# Fitting a nanobody to a RelE/ParE-family toxin, one mutant at a time

The target is a type II toxin-antitoxin system toxin of the RelE/ParE family, from an unclassified Cenarchaeum. In nature, toxins of this kind are usually held in check by a partner antitoxin.

Target sequence: MTSEVKWILVQSRQYEKHRKRYQHDQNVSKTLCERLKSLQDAKDPERLGDIKVGPLNGAYGTRLSKSVRLLFMVDRGAKIIRLLGIGDHKNVYHHD

The binder is a nanobody, a single antibody domain that grips mainly with three loops, CDR1 to CDR3.

Starting nanobody: EVQLVESGGGLVQAGGSLRLSCVASGIIVEYNALAWYRQPPGNERDWVATIYYDTTRYADSVKGRFTVSRDNAKNTLYLQMNSLEPEDTATYYCWDYNNAIWGQGTLVTVSS

Backbone model:
């Protein structure tokens, strides 16, 4: 019996749209898979990313490539990681 | 568009039971991560329970007394609350993690 309950990864609608944009980018897709496994198994997933400020306050980002990041939020009560999006480091998202 | 509508709140004596409902539209309850939260008077919202596919999770304060479930045919989330205590008094909200949408809330008052 494992000592810890696994984190549940929940995909936002924006994340689903963003993931499809990168589905044929082999480097991004491979790194994404590795990051998702690491997040799911982590004791403290926040430590696998850098906290964001400004419009994305409270979210964390981790690199998938030089220019592409995965954005996520952590809900420690429910032990859920909410996947917010995948995007370019300059303008991850304007809005929506 | 996503909408969540809670119902079933009311006044109940300590030791009693209530079942709350959250009827959803614009999502398919079966596929979303959904939760109940509650806001006691004068306090912040606290997590109560979460359901996602076959996984359910509960706050320690409600384990063994509350059960979250869903009816996919009615696209409805439920919270069965048993052995209610005065400290369970709160407005109860349903929450959709995928879309970050709250319902309007339903008030539960547990009297001694």
């Amino acid at each position: 019996m494992t000592s810890e309950v696994k984190w549940i990864l929940v995909q936002s609608r924006q994340y689903e749209k963003h993931r499809k944009r990168y589905q044929h980018d082999q480097n991004v897709s491979k790194t994404l898979c590795e990051r998702l496994k690491s997040l799911q198994d982590a004791k403290d997933p926040e430590r696998l990313g850098d906290i964001k400020v400004g419009p994305l306050n409270g979210a964390y980002g981790t690199r998938l490539s030089k220019s592409v990041r995965l954005l996520f939020m952590v809900d420690r009560g429910a032990k859920i990681i909410r996947l917010l999006g995948i995007g370019d480091h300059k303008n991850v998202y304007h809005h929506d | 568009e996503v909408q969540l509508v809670e119902s079933g709140g009311g006044l109940v004596q300590a030791g009693g039971s209530l079942r709350l409902s959250c009827v959803a539209s614009g999502i398919i309850v079966e596929y979303n991560a959904l939760a109940w939260y509650r806001q006691p008077p004068g306090n912040e919202r606290d997590w109560v329970a979460t359901i996602y596919y076959d996984t359910t999770r509960y706050a320690d304060s409600v384990k063994g007394r509350f059960t979250v479930s869903r009816d996919n045919a009615k696209n409805t989330l439920y919270l069965q609350m048993n052995s209610l205590e005065p400290e369970d008094t709160a407005t109860y909200y349903c929450w959709d993690y995928n879309n970050a949408i709250w319902g309007q809330g339903t008030l539960v008052t547990v009297s001694s």

Both chains are numbered sequentially from their first residue, so the nanobody numbers do not follow an antibody scheme. Every structure below is computed, and so is every verdict of stronger, weaker or unchanged binding; nothing here was measured.

In the starting model, the nanobody lay across a patch of the toxin built mostly from strands and the loops beside them. Ala33 in CDR1 rested on the toxin's Val10. In CDR2, Tyr52 and Thr55 touched Ile8, while Arg57 also covered Ile8 and used its side chain to hydrogen-bond to the toxin's backbone at Lys6, Ala78 and Lys79. In CDR3, Tyr97 packed against Asp75 and Ile80, hydrogen-bonded to Asp75, and made a further hydrogen bond to Arg82 through its own backbone. Its neighbour Asn98 packed on Val10, and its side chain bonded to the backbone of Gln11. Two framework residues helped: Tyr37 hydrogen-bonded to Asp75, and Trp47 lay against Gly77 and Ala78.

## 1. Aspartate in place of Asn99

The mutant with aspartate in place of Asn99 was predicted to bind the toxin more tightly than the starting design, and it became the best design so far. Asn99, in CDR3, had made only slight contact with the toxin's Arg13. Asp99 packed against that arginine and formed a salt bridge with it. The likely reason is charge: a negative side chain suits a positive one better than a neutral amide does.

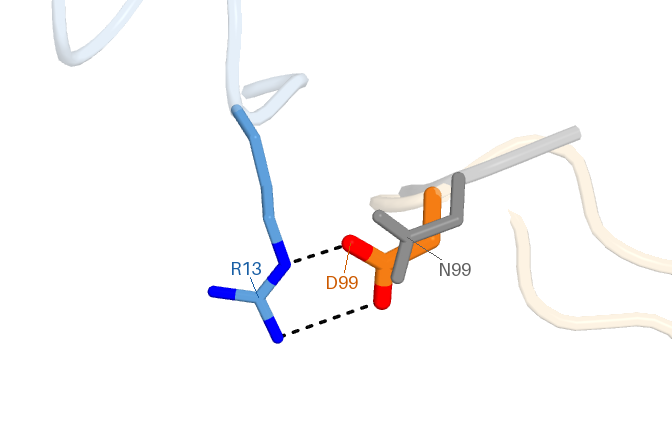
Aspartate in place of Asn99, with the old side chain in gray, the new one in orange and the toxin's Arg13 in blue. In every panel, a dashed line is a polar contact in that particular model; the discussion ignores those that don't recur across predictions.

## 2. Tryptophan in place of Tyr52, threonine in place of Asp99

With tryptophan in place of Tyr52 and threonine in place of Asp99, predicted binding suffered badly, so the best design so far was kept. Tyr52, in CDR2, had packed on the toxin's Ile8, and Asp99 had held its salt bridge with Arg13. The mutant gave no trustworthy docked arrangement, so the new side chains' contacts cannot be read. Threonine carries no charge to pair with Arg13, which may have contributed, but the two substitutions cannot be separated.

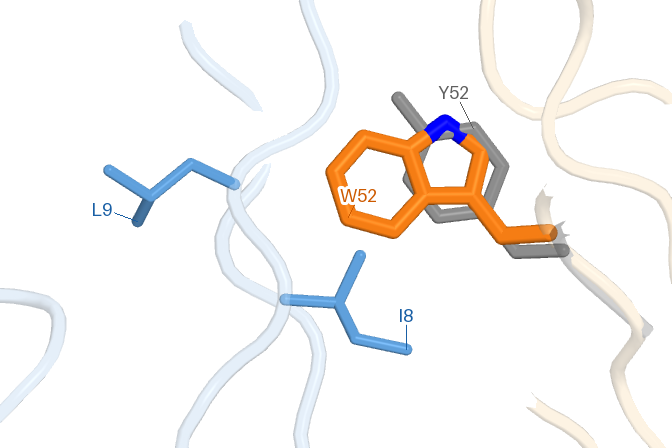
Tryptophan in place of Tyr52, drawn with the toxin's Ile8 and Leu9.

## 3. Leucine in place of Ile28

The predicted binding of the mutant with leucine in place of Ile28 paralleled that of the best design so far, which stayed as it was. Ile28 is in CDR1 and had no steady contact with the toxin; neither did Leu28. The substitution exchanges one greasy side chain for another of the same size at a spot that does not touch the target, so a flat result is what one would expect.

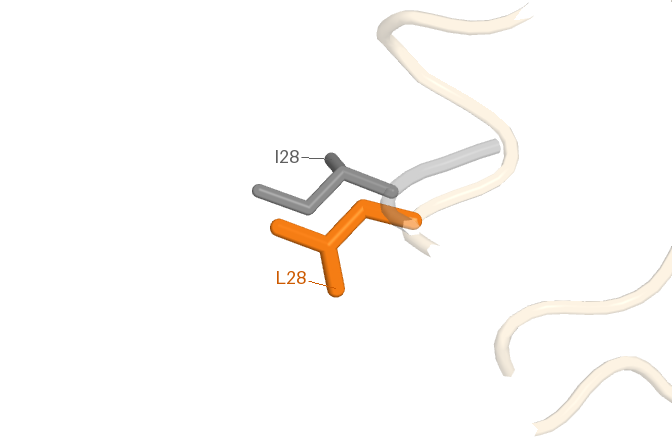
Leucine in place of Ile28, with no toxin residue close enough to be drawn.

## 4. Tryptophan in place of Ile27, leucine in place of Arg57

Tryptophan in place of Ile27 together with leucine in place of Arg57 made the binder far less potent in the predictions, and the pair was dropped. Ile27, in CDR1, had only brushed the toxin's Arg13. Arg57 had much more to lose: its packing on Ile8 and its hydrogen bonds to the backbone of Lys6, Ala78 and Lys79. Leucine can pack but cannot form side-chain hydrogen bonds, a plausible part of the problem. This mutant alone cannot say how much the tryptophan added.

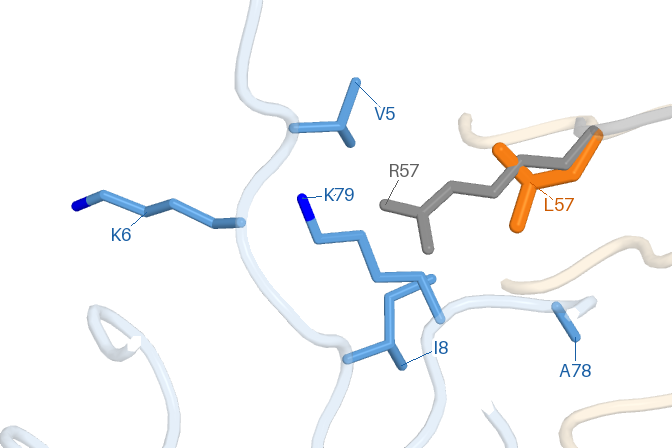
Leucine in place of Arg57, laid onto the earlier design's pose beside the toxin's Val5, Lys6, Ile8, Ala78 and Lys79.

## 5. Glutamate in place of Arg57

The mutant with glutamate in place of Arg57 was predicted to bind the toxin far less tightly than the best design so far, which was retained. Here the substitution stood alone, so the loss belongs to position 57. Arginine's backbone hydrogen bonds and its cover over Ile8 had no dependable replacement in the model. Glutamate is polar too, but it is shorter and reverses the charge, and that probably made it a poor stand-in.

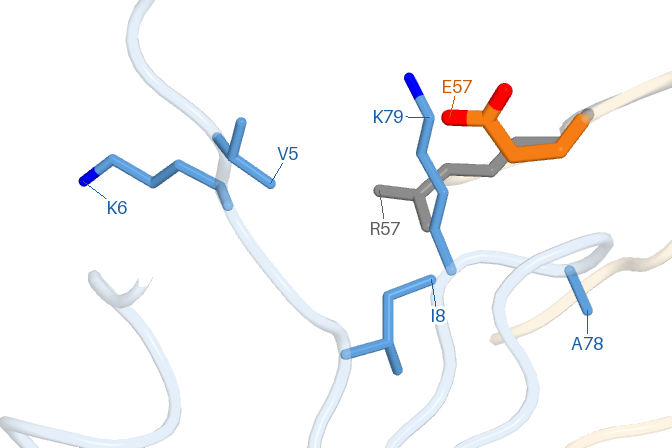
Glutamate in place of Arg57, near the toxin's Val5, Lys6, Ile8, Ala78 and Lys79.

## 6. Leucine in place of Thr50, serine in place of Ala100

With leucine in place of Thr50 and serine in place of Ala100, predicted binding improved, and the double mutant became the best design so far. Thr50, in CDR2, had lightly touched the toxin's Ala78 and Ile80; Leu50 packed firmly on Ile80. In CDR3, Ala100 had only grazed Arg82, whereas Ser100 hydrogen-bonded to it. Thr55 lost its contact with Ile8 along the way. A larger greasy side chain against isoleucine and a new polar contact are both reasonable sources of the gain, but their shares are unknown.

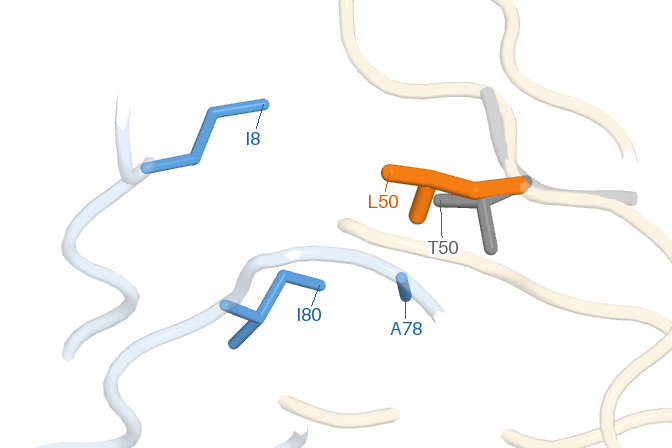
Leucine in place of Thr50, with the toxin's Ile8, Ala78 and Ile80.

## 7. Valine in place of Arg57, glutamine in place of Tyr97

The mutant with valine in place of Arg57 and glutamine in place of Tyr97 fell far short of the best design so far in predicted binding and was not carried forward. Arg57 was by now packing on the toxin's Val5 as well as Ile8, with its backbone hydrogen bonds intact. Tyr97 covered Asp75, Ile80 and Arg82 and hydrogen-bonded to Asp75. No reliable pose emerged for the replacements. Valine lacks arginine's reach and polarity, and glutamine lacks tyrosine's ring; either could have hurt.

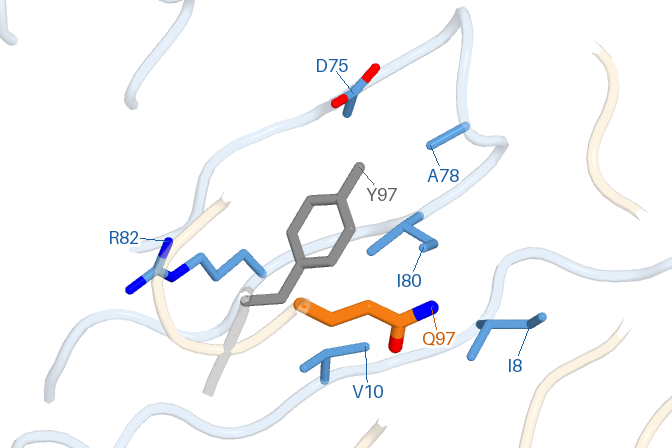
Glutamine in place of Tyr97, with the toxin's Ile8, Val10, Asp75, Ala78, Ile80 and Arg82.

## 8. Phenylalanine in place of Arg57, serine in place of Asn98

Phenylalanine in place of Arg57 and serine in place of Asn98 rendered the binder much less potent by prediction, leaving the best design so far unchanged. Besides the contacts of Arg57, this mutant put at risk those of Asn98 in CDR3, whose side chain bonded to the backbone of the toxin's Gln11 and whose own backbone bonded to that of Arg13. Phenylalanine has bulk but no hydrogen-bonding group, and serine is shorter than asparagine. The separate costs cannot be told apart.

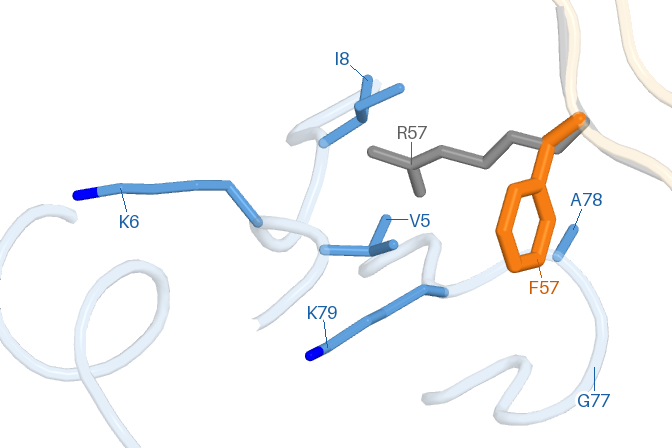
Phenylalanine in place of Arg57, laid onto the earlier design's pose beside the toxin's Val5, Lys6, Ile8, Gly77, Ala78 and Lys79.

## 9. Glutamate in place of Ala33, lysine in place of Ser100

The mutant with glutamate in place of Ala33 and lysine in place of Ser100 was predicted to bind far less tightly than the best design so far, which remained in place. Ala33 is a small residue resting on the toxin's Val10, and Ser100 hydrogen-bonded to Arg82. Glutamate would bring charge to a greasy contact, and lysine would bring a positive charge close to a positive arginine. Both look unfavourable, though the model offered no dependable pose to confirm it.

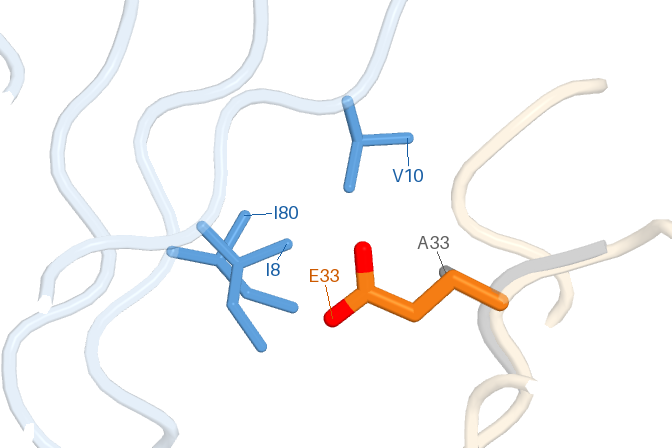
Glutamate in place of Ala33, laid onto the earlier design's pose near the toxin's Ile8, Val10 and Ile80.

## 10. Tyrosine in place of Arg57

With tyrosine in place of Arg57, predicted binding again suffered heavily, and the substitution was not kept. This was a single change, so the result is easy to assign. Tyrosine offers both a broad surface and a polar hydroxyl, yet it did not make up for arginine's packing on the toxin's Val5 and Ile8 and its hydrogen bonds to three backbone positions. One hydroxyl is probably too little to replace arginine's several hydrogen-bonding groups.

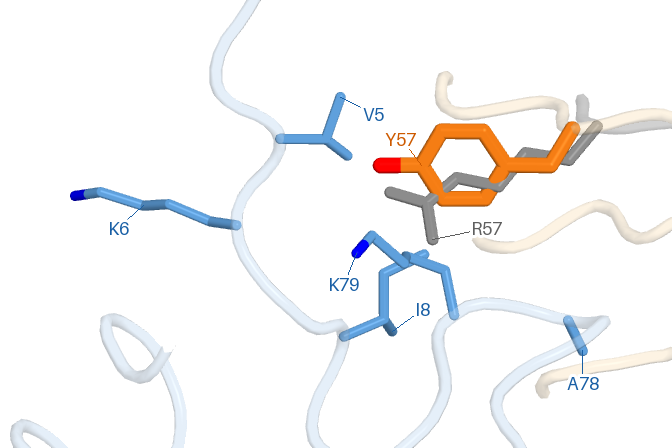
Tyrosine in place of Arg57, with the toxin's Val5, Lys6, Ile8, Ala78 and Lys79.

## 11. Isoleucine in place of Ala33, asparagine in place of Ser100

The mutant with isoleucine in place of Ala33 and asparagine in place of Ser100 was predicted to perform far below the best design so far, which was kept. Isoleucine is greasy, like the toxin's Val10 that Ala33 rests on, so polarity cannot be the objection there. Size may be: both new side chains are larger than the ones they replaced. No trustworthy pose was available to show which of them caused trouble.

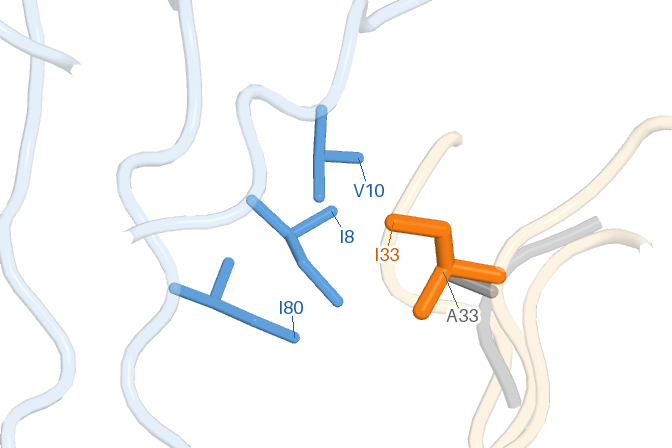
Isoleucine in place of Ala33, near the toxin's Ile8, Val10 and Ile80.

## 12. Aspartate in place of Arg57

Aspartate in place of Arg57 made the binder far less potent at binding the toxin, according to the predictions, and the arginine stayed. Acting alone, the substitution removed a long, positive side chain that packed on Val5 and Ile8 and bonded to the backbone of Lys6, Ala78 and Lys79. Aspartate is much shorter and negatively charged, so it probably could not restore that set of contacts.

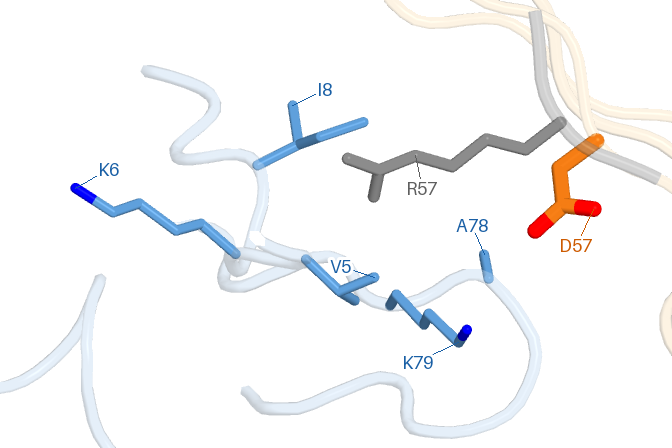
Aspartate in place of Arg57, with the toxin's Val5, Lys6, Ile8, Ala78 and Lys79.

## 13. Isoleucine in place of Tyr52, leucine in place of Tyr97

The mutant with isoleucine in place of Tyr52 and leucine in place of Tyr97 was predicted to bind far less tightly than the best design so far, which was carried on unchanged. This time the contacts could be followed. Ile52 still packed on the toxin's Ile8. Leu97 kept Ile80 and Arg82 and picked up Val10, but lost Asp75 altogether, along with the backbone hydrogen bond to Arg82. Leucine has neither ring nor hydroxyl, which may explain part of the drop; the change at position 52 cannot be ruled out.

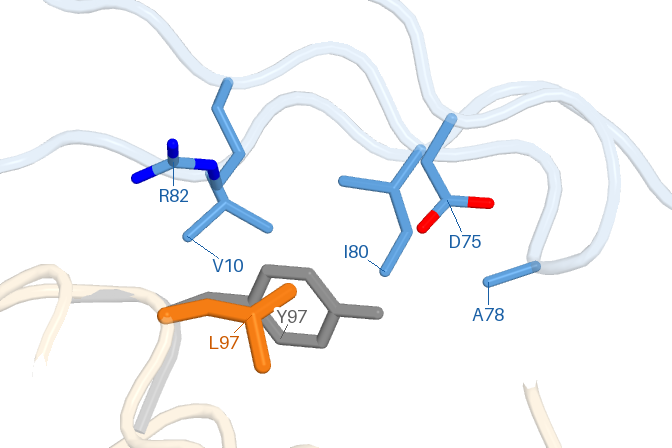
Leucine in place of Tyr97, with the toxin's Val10, Asp75, Ala78, Ile80 and Arg82.

## 14. Lysine in place of Tyr97, tryptophan in place of Asp99

With lysine in place of Tyr97 and tryptophan in place of Asp99, predicted binding deteriorated sharply, and the best design so far stood. Tyr97 had packed on the toxin's Asp75, Ile80 and Arg82, and Asp99 had its salt bridge with Arg13. Lysine could in principle pair with Asp75, but it has no ring, and tryptophan has no charge to offer Arg13. With two neighbouring contacts disturbed and no reliable pose, the blame cannot be divided.

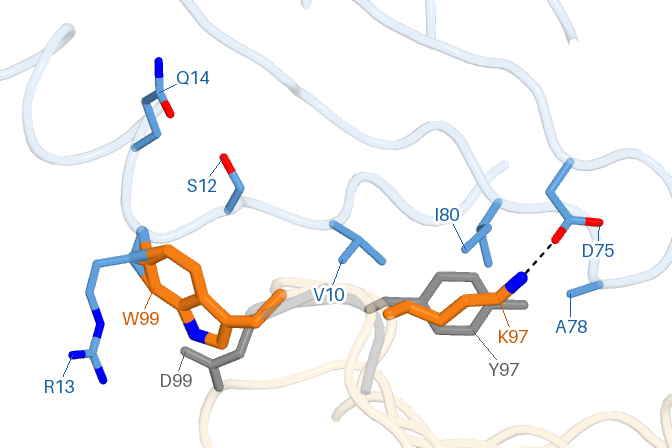
Lysine in place of Tyr97 and tryptophan in place of Asp99, with the toxin's Val10, Ser12, Arg13, Gln14, Asp75, Ala78 and Ile80.

## 15. Histidine in place of Asn32, phenylalanine in place of Trp95

The mutant with histidine in place of Asn32 and phenylalanine in place of Trp95 outperformed the best design so far in predicted binding and took its place. The contacts do not explain why. Position 32, in CDR1, had no steady contact before or after. In CDR3, Phe95 packed on the toxin's Arg82 just as Trp95 had. Asn98 gained packing on Val10 but lost its backbone bond to Arg13, and both Tyr37 and Tyr97 lost their hydrogen bonds to Asp75.

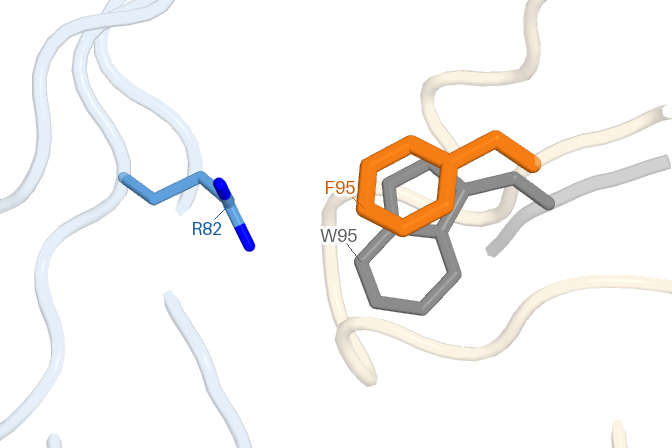
Phenylalanine in place of Trp95, beside the toxin's Arg82.

## 16. Alanine in place of Tyr52, histidine in place of Tyr97

Alanine in place of Tyr52 and histidine in place of Tyr97 left the binder far less potent by prediction, so the best design so far was retained. Ala52 still touched the toxin's Ile8. His97 stayed on Asp75 and Ile80 and hydrogen-bonded to Arg82, but no longer packed on it. Elsewhere, Leu50 lost Ala78, while Phe95 and Ser100 both lost Arg82. Tyr37 regained its bond to Asp75 and Thr55 its contact with Ile8, evidently without compensating. Histidine's smaller ring may cover less surface, but the paired change leaves that uncertain.

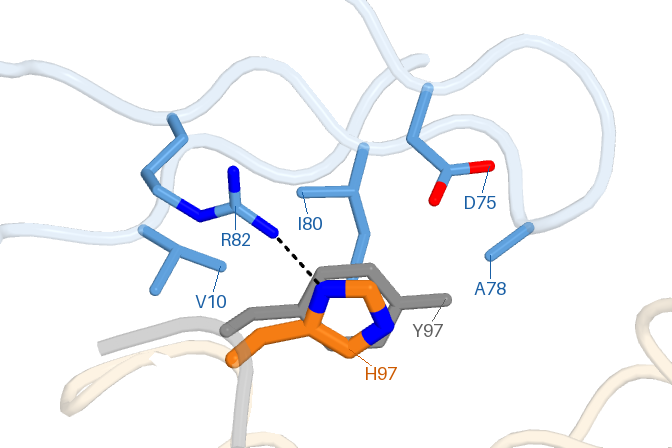
Histidine in place of Tyr97, with the toxin's Val10, Asp75, Ala78, Ile80 and Arg82.

## The final design

The overall best was the mutant that added His32 and Phe95 to the earlier Asp99, Leu50 and Ser100. It was predicted to bind far better than the starting design, with a confidently modelled interface.

Final nanobody: EVQLVESGGGLVQAGGSLRLSCVASGIIVEYHALAWYRQPPGNERDWVALIYYDTTRYADSVKGRFTVSRDNAKNTLYLQMNSLEPEDTATYYCFDYNDSIWGQGTLVTVSS

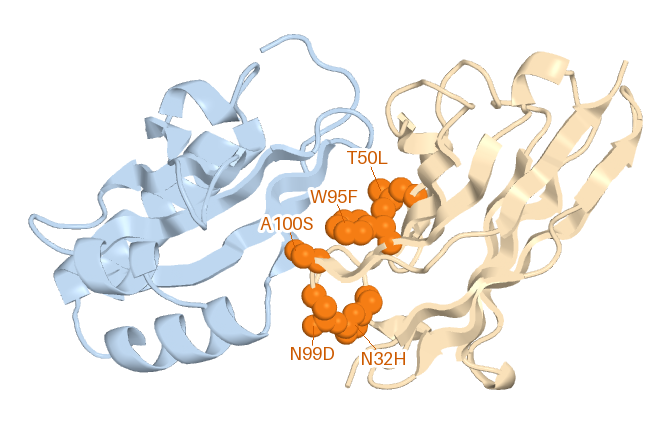
The whole final complex, with the toxin in pale blue, the nanobody in pale orange and the side chains that differ from the start as orange spheres.

## What this toxin wants from a binder

The predictions favor, above all, keeping arginine at position 57. It packs on the toxin's Val5 and Ile8 while bonding to the backbone of Lys6, Ala78 and Lys79. Glutamate, tyrosine and aspartate each failed there alone, and leucine, valine and phenylalanine failed in company. Charge, bulk or a single polar group was not enough. Lysine was never tried.

Tyrosine at position 97 is the next to protect, with more caution. Glutamine, leucine, lysine and histidine all did badly in the predictions, but always beside a second substitution. Its packing on Asp75, Ile80 and Arg82 seems to matter more than its hydrogen bond to Asp75, which the final design lacks.

Around these, the toxin's greasy surface favors matching side chains of the right size. Leucine at position 50 suits Ala78 and Ile80, and small alanine at position 33 suits Val10; glutamate and isoleucine at 33 both came with losses, though never alone. Tyrosine at 52 is the safe choice over Ile8, since tryptophan, isoleucine and alanine all appeared in failed pairs. Asparagine at 98 is worth keeping for its bond to Gln11's backbone.

Near the toxin's arginines, the predictions favor aspartate at position 99, which helped on its own, although its salt bridge with Arg13 is not among the final model's steady contacts. They also favor small, polar serine at 100, facing Arg82, over lysine or asparagine, again with the doubt that paired changes bring. Phenylalanine at 95 and histidine at 32 arrived together in a better design, for reasons the contacts do not reveal. What to avoid is clearest at position 57: giving up arginine's combined packing and hydrogen bonding for a side chain that offers only part of it.